User: The target is a calycin-like domain-containing protein from Clostridia.

Target sequence: MNKKAIIAVNSTVLNDEEDLISVVTPGDFCEIEDGFKVQYDETELSGMKGTKTTIIIRKDSFDLIREGTTETKMEFVKNKRTVSMYKTPYGVMDLEIDTIRLNIDVSEDGGSINTIYILEIGEQPALKTNLNIDIKVQ

Starting nanobody, with each chain numbered sequentially: QLQLVESGGGLVQAGGSMRLSCAASGFISTVVAGWHRQAPGKQRELVAKISRGSTDDDDSVKGRFTISRDNTKNTVYLQMNSLKVEDTAVYYCAALEVSPIYIHVYWGQGTQVTVSS

Co-folded model of the target and the binder:
């Protein structure tokens, strides 16, 4: 059963600045066979207007999937490094995520995901990030 | 949100030169930025790209086009030399932005380049 929810996404880059990215948006939340699914439309505030974001939540992992104006899949698996292919106008790039900490506390009534990970793509410096996703069922 | 605005296009005679500019409304320290072009009836194709450590140009323009950037002006440039009629196209700037939780491609609106014989 789809429930309406408020989805809050907060991220902080740990190595350079205490920059806080904070987005709060309405979305849909439901139970699925292997966990939970969140879905919401990105806005101008996130810079991805025209993108639908889907979060697939499992016991020890979650995926951030974006479709539309932005096409990505970011996989977060507890204590594991994942690699995803990302198609761009400049070729296919490897997106690497090393999930250092992952705490998932989500039930049919919503909850939270907290993670610390390192993001690497191409020749760019690694980004160490603290990410919190809160799901408040209405 | 990153916005890209191209300028510098127009009419030029074959053998001539032209410089295109792509101004960004924010950071240009993206993973990759570059230029694409689309001739009438053809698919959009990569012309040249620039990343933090390297530049690359397509074989069709090899040695004739140079990509560069000026971080103080948030601008990427395409210097086009020895222009040929087959270089006639709409030229688009594109940038790949990577943030901690977002990966997004931004496109400009395009600028027309017409090379006359």
């Amino acid at each position: 059963m789809n429930k309406k929810a408020i989805i809050a996404v907060n991220s902080t880059v740990l190595n350079d600045e205490e920059d806080l990215i904070s987005v709060v948006t309405p979305g849909d939340f439901c139970e699925i066979e292997d966990g939970f699914k969140v879905q919401y439309d990105e806005t101008e505030l996130s810079g991805m207007k025209g993108t639908k974001t889907t979060i697939i939540i499992r016991k020890d992992s979650f995926d951030l999937i974006r479709e539309g104006t932005t096409e990505t899949k970011m996989e977060f698996v507890k204590n594991k490094r994942t690699v995803s292919m990302y198609k761009t106008p400049y070729g296919v790039m490897d997106l690497e995520i090393d999930t250092i900490r992952l705490n998932i506390d989500v039930s049919e009534d919503g909850g939270s995901i907290n993670t610390i990970y390192i993001l690497e793509i191409g020749e760019q410096p690694a980004l160490k990030t603290n990410l919190n996703i809160d799901i408040k069922v209405q | 949100q990153l916005q890209l605005v191209e300028s510098g296009g127009g009419l030029v005679q074959a053998g001539g030169s032209m410089r295109l500019s792509c101004a960004a409304s924010g950071f240009i320290s993206t993973v990759v930025a570059g230029w694409h072009r689309q001739a009438p009836g053809k698919q959009r194709e990569l012309v040249a790209k620039i990343s933090r450590g390297s530049t690359d140009d397509d074989d069709s323009v090899k040695g004739r086009f140079t990509i560069s950037r000026d971080n103080t002006k948030n601008t990427v440039y395409l210097q086009m030399n020895s222009l040929k009629v087959e270089d006639t196209a709409v030229y688009y700037c594109a940038a790949l932005e990577v943030s901690p939780i977002y990966i997004h491609v931004y496109w400009g609106q395009g600028t027309q380049v017409t090379v006359s014989s």

All structures and binding effects here are computed, not measured.

For the first trial, can I order V31T with Y102K without worrying about losing binding?

Model: Yes, predicted binding holds steady. In CDR1, Thr31 only grazes target Gln124, where valine packed. In CDR3, Tyr102 lies against target Ile21, Ser46, Met48 and Arg66, while lysine keeps only Ser46. The pose shifts, and new contacts with target Tyr86 and Tyr90 may offset the losses. The starting design remains the parent.

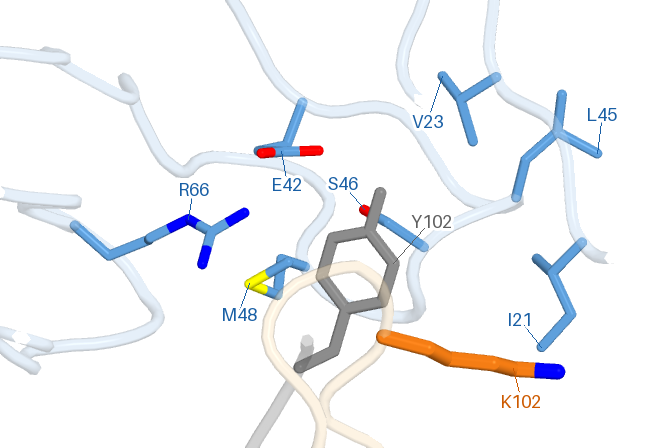
Y102K is shown with the old side chain gray, the new one orange, and target residues including Ile21, Ser46 and Met48 blue. Dashes in these pictures mark polar contacts in a single prediction; the description keeps to bonds found in a majority of the models.

User: Where does V31Q with P100Q stand relative to the parent?

Model: Ahead in predicted binding, and it becomes the parent. Gln100 keeps proline's packing against target Val13 and Ile21 and adds hydrogen bonds to Ser11, Asp19 and the Thr12 and Asp19 backbones. Gln31 replaces packing with a hydrogen bond to target Gln124. Amides plausibly suit these polar partners, but either substitution could be responsible.

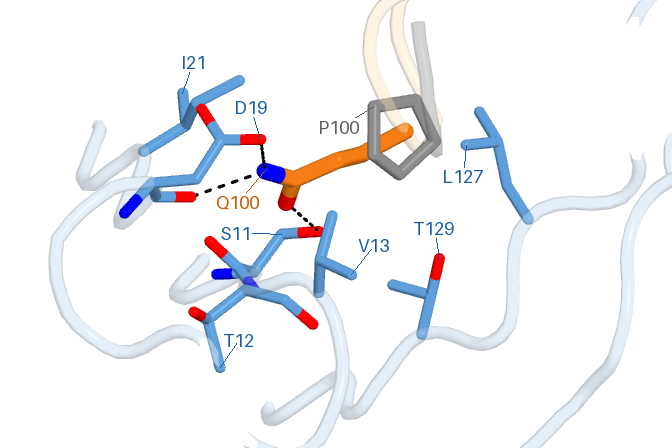
P100Q is shown with target Ser11, Thr12, Val13 and Asp19.

User: Does Q100G bind less or more avidly than the parent?

Model: Less avidly, by prediction, so Gln100 stays. Glycine has no side chain to reach target Ser11 and Asp19 and only skims the site, which probably explains the drop.

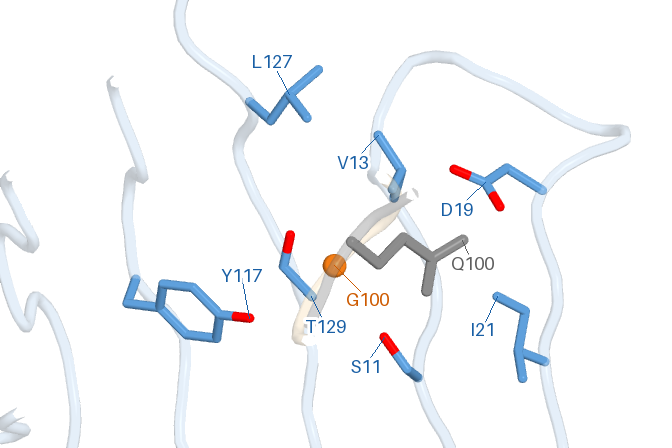
Q100G is shown with target Ser11, Asp19 and Ile21.

User: True or false: G34Q with I103N binds less tightly than the parent.

Model: True, it is predicted to bind far less tightly and is discarded. In the parent, the Gly34 backbone hydrogen-bonds to target Tyr90, and Ile103 rests against target Tyr86 and Ile121. The variant cannot be placed reliably, so crowding at 34 and lost hydrophobic packing at 103 are only possible causes.

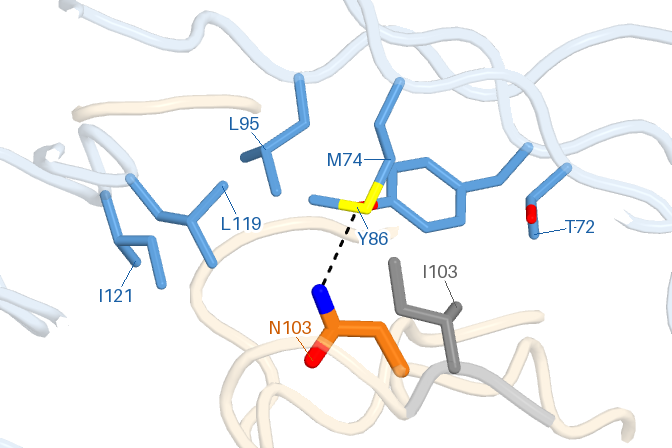
I103N is shown with target Met74, Tyr86 and Ile121.

User: Can I order Q100G with H104Q without losing binding?

Model: Yes, binding is expected to hold steady, and the parent stays. Gly100 again loses glutamine's hydrogen bonds. Gln104 keeps histidine's contacts with target Met48 and Thr70, leaves Thr69 and bonds to the Gly47 backbone. Since Q100G alone hurts this same parent, H104Q appears to compensate.

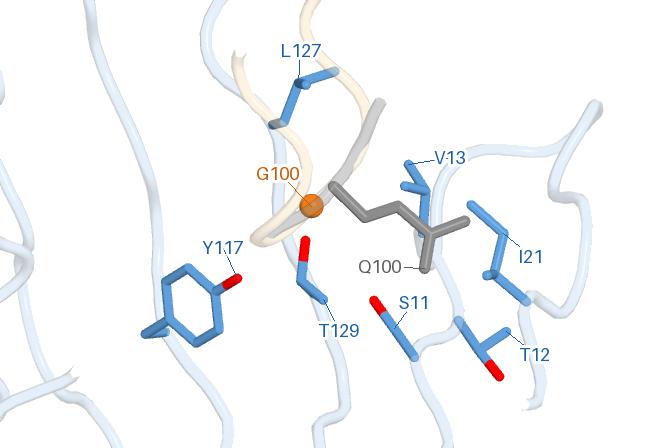
Q100G is shown with target Ser11, Thr12 and Val13.

User: Where does H104G stand against the parent?

Model: Ahead in the predictions, so it is carried forward. His104 packs against target Met48 and Thr69 and hydrogen-bonds to Thr70, whereas glycine just brushes Thr70 and Tyr86. The contacts do not explain the gain; glycine may relieve strain in the loop.

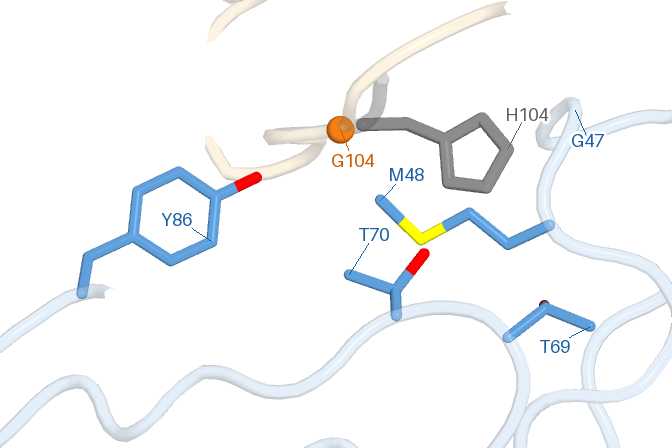
H104G is shown with target Met48, Thr69 and Thr70.

User: Does I101T bind less or more avidly than the parent?

Model: Less avidly, as modelled, so Ile101 stays. Isoleucine sits against target Met74, Tyr117 and Leu131. Threonine keeps Leu131 and the backbone bond to target Arg66, and adds a side-chain bond to that arginine. Here, the polar gain seems not to repay the lost packing.

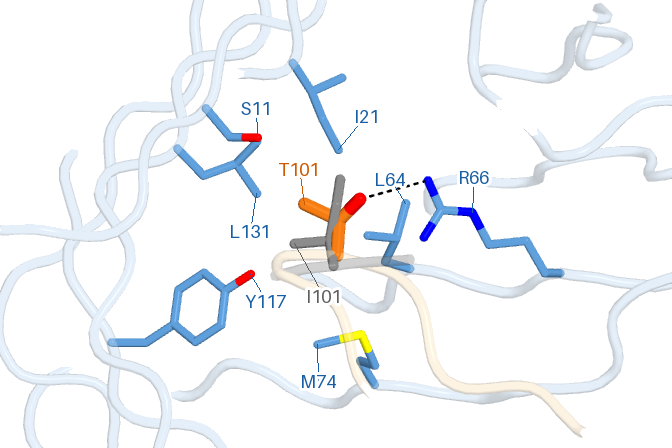
I101T is shown with target Arg66, Met74, Tyr117 and Leu131.

User: True or false: Q31V with S99R binds less tightly than the parent.

Model: False; it is predicted to bind more tightly and becomes the parent. Gln31 by now scarcely reaches target Gln124, and the restored valine packs against it. Arg99 lies against target Ile21, which serine hardly met, perhaps using its long aliphatic stem. Closer packing at either position could account for the gain.

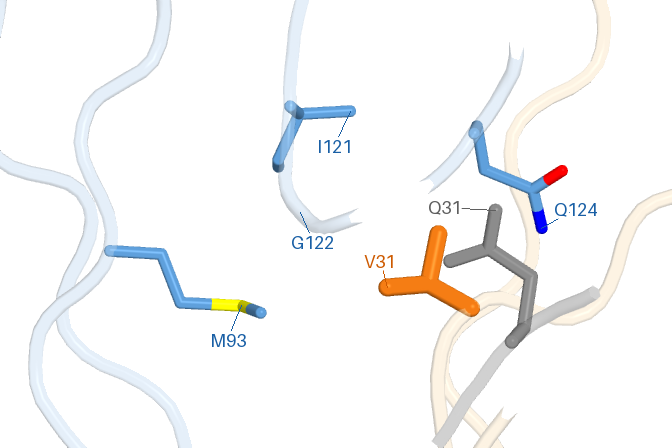
Q31V is shown with target Ile121 and Gln124.

User: Can I order I101T on this parent without losing binding?

Model: Yes, computed binding is about the same, though the substitution is not kept. Thr101 again adds a hydrogen bond to target Arg66, but now keeps Met74 and gains Leu64 while losing Tyr117 and Leu131. Its cost apparently depends on how the surrounding loop settles.

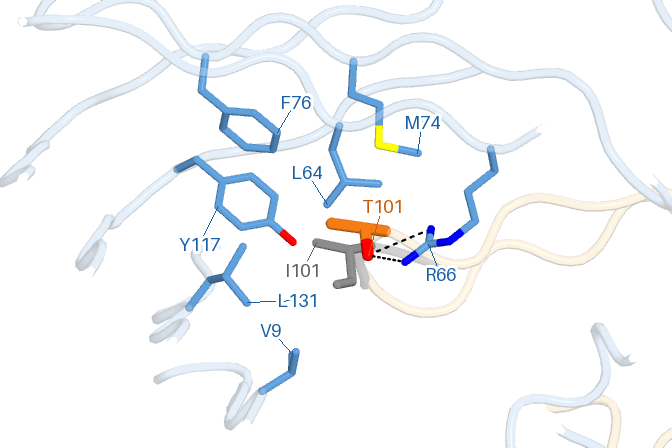
I101T is shown with target Leu64, Arg66 and Met74.

User: Where does S29N with T30I stand relative to the parent?

Model: Level in predicted binding, so the parent stays. Ser29 and Thr30 hydrogen-bond through their backbones to target Gln124, and neither replacement holds a lasting contact. Those bonds probably contribute little.

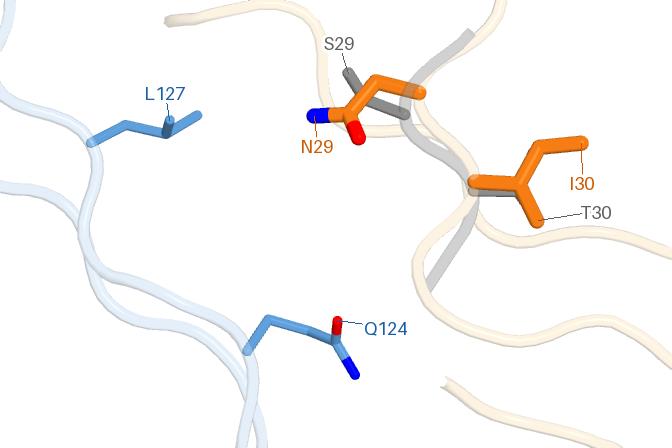
S29N and T30I are shown with target Gln124 and Leu127.

User: Does S29L with Y106F bind less or more avidly?

Model: About equally avidly, by prediction, and neither is kept. Leu29 loses the bond to target Gln124. Phe106, lacking tyrosine's hydroxyl, loses the bond to the target's Gly47 backbone and most of the packing there. These contacts look dispensable, although new CDR3 packing against target Leu64 and Leu119 may mask a cost.

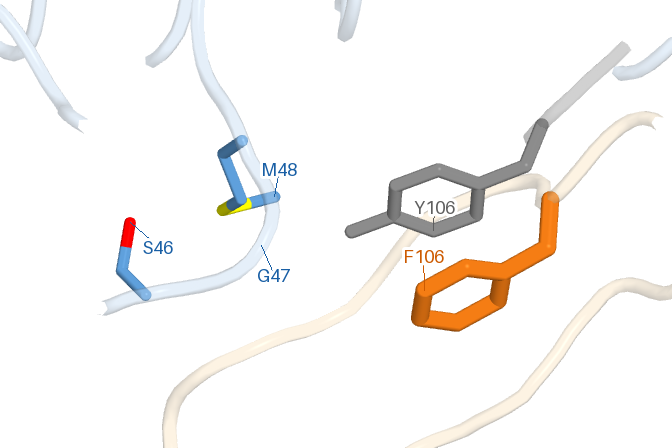
Y106F is shown with target Ser46, Gly47 and Met48.

User: True or false: Q100L with Y102P binds less tightly than the parent.

Model: True, predicted binding is far weaker, and the parent stays. Leu100 cannot form glutamine's side-chain hydrogen bonds and retains only target Ile21. Pro102 leaves tyrosine's site around target Ser46 and Met48 for Leu64 and Met74, suggesting a reshaped loop. The two effects cannot be separated.

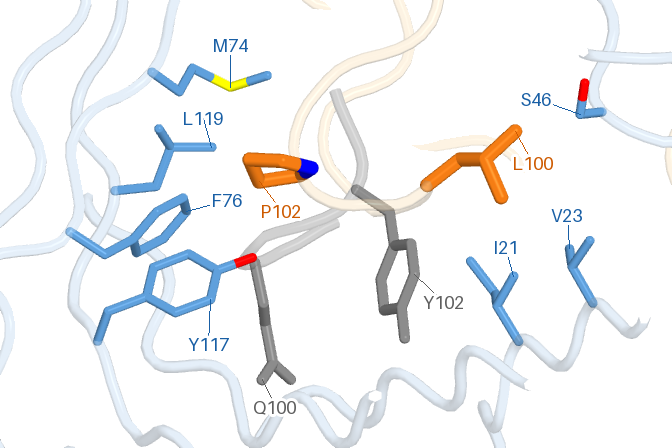
Q100L and Y102P are shown with target Ile21, Ser46 and Met74, with the old binder laid onto the new pose.

User: Can I order V105I without losing binding?

Model: Yes, binding is expected to hold steady. Val105 touches target Pro89, and the larger isoleucine also reaches Thr88. The extra contact brings no evident benefit, so valine stays.

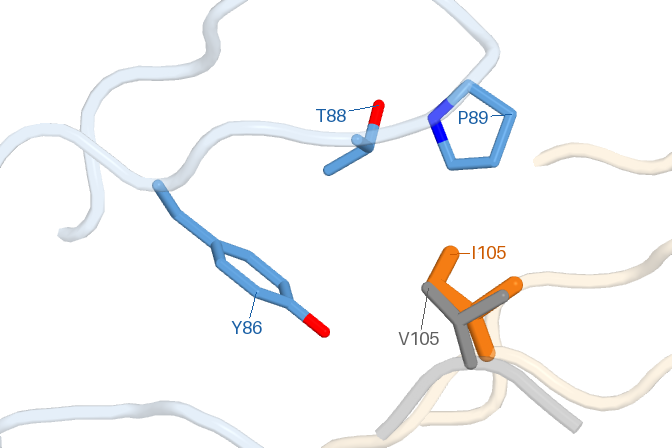
V105I is shown with target Thr88 and Pro89.

User: Where does L96W stand against the parent?

Model: Behind in predicted binding, so it is dropped. Leu96 fits against target Tyr86 and Met93, and tryptophan adds Thr88 and Ile121. However, binder Gln100 loses target Thr129, and binder Ile101 loses target Tyr117. The bulky ring may displace the rest of CDR3.

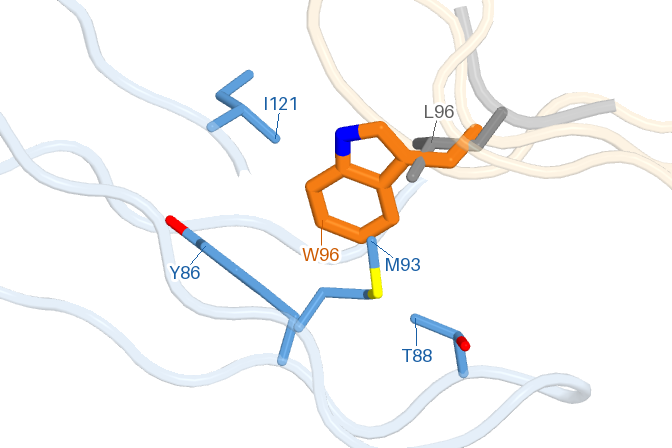
L96W is shown with target Tyr86, Thr88, Met93 and Ile121.

User: Does Q100G with V105T bind less or more avidly?

Model: About equally avidly, as modelled, leaving the parent in place. Gly100 gives up the bonds to target Ser11, Thr12 and Asp19, while Thr105 touches target Pro89 as valine does. Binder Val98 gains packing against target Leu127, and the binder's Ile101 backbone bonds to target Tyr117. Both contacts also appear when Q100G accompanies H104Q, so they may cushion the loss.

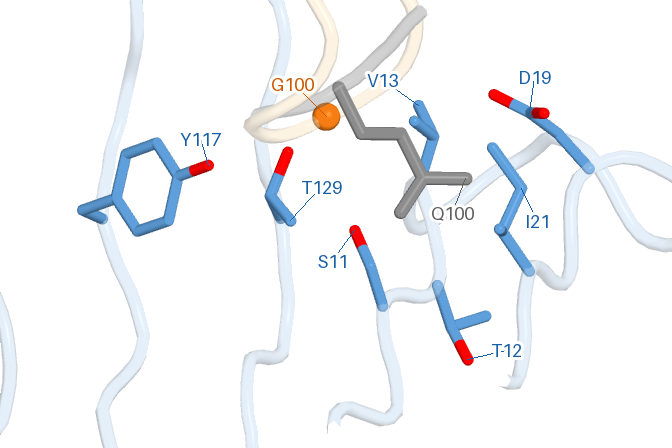
Q100G is shown with target Ser11, Asp19 and Tyr117.

User: True or false: L96K binds less tightly than the parent.

Model: True, it is predicted to bind far less tightly, so Leu96 stays. No dependable pose emerges to show lysine's contacts. Leucine lies against target Tyr86 and Met93, and burying a charge on that largely nonpolar surface is plausibly costly.

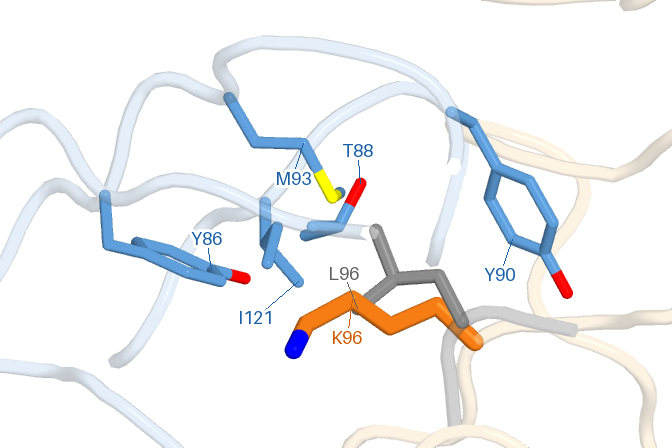
L96K is shown with target Tyr86, Met93 and Ile121.

User: Which design is best overall, and what does this target want from a binder?

Model: The best design carries S99R, P100Q and H104G, and its predicted binding is far better than the starting design's.

Final sequence: QLQLVESGGGLVQAGGSMRLSCAASGFISTVVAGWHRQAPGKQRELVAKISRGSTDDDDSVKGRFTISRDNTKNTVYLQMNSLKVEDTAVYYCAALEVRQIYIGVYWGQGTQVTVSS

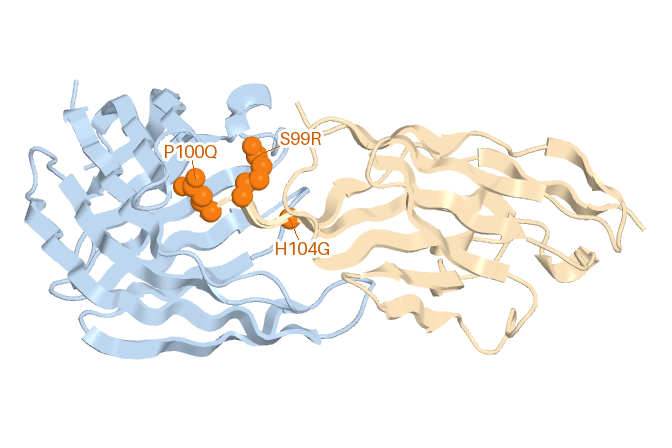
The final complex is shown with the target pale blue, the binder pale orange and side chains that differ from the start as orange spheres.

The predictions favor an interface carried by CDR3, with medium-sized hydrophobic side chains: Leu96 against target Tyr86 and Met93, Ile101 against target Met74, Tyr117 and Leu131, and Ile103 against target Met74, Tyr86, Leu95 and Leu119. Binder Val32, Gly34, His36 and nearby framework residues surround the target's Pro89 and Tyr90, though none is tested alone.

They also favor glutamine at binder position 100, bonding to target Ser11 and Asp19, glycine at 104, and Val31 paired with Arg99. Binder positions 29, 30, 105 and 106 tolerate the substitutions tried, while Gly100 and Thr101 pass only in some backgrounds. The predictions argue against a charge or a bulky ring at 96, and against the pairs G34Q with I103N and Q100L with Y102P.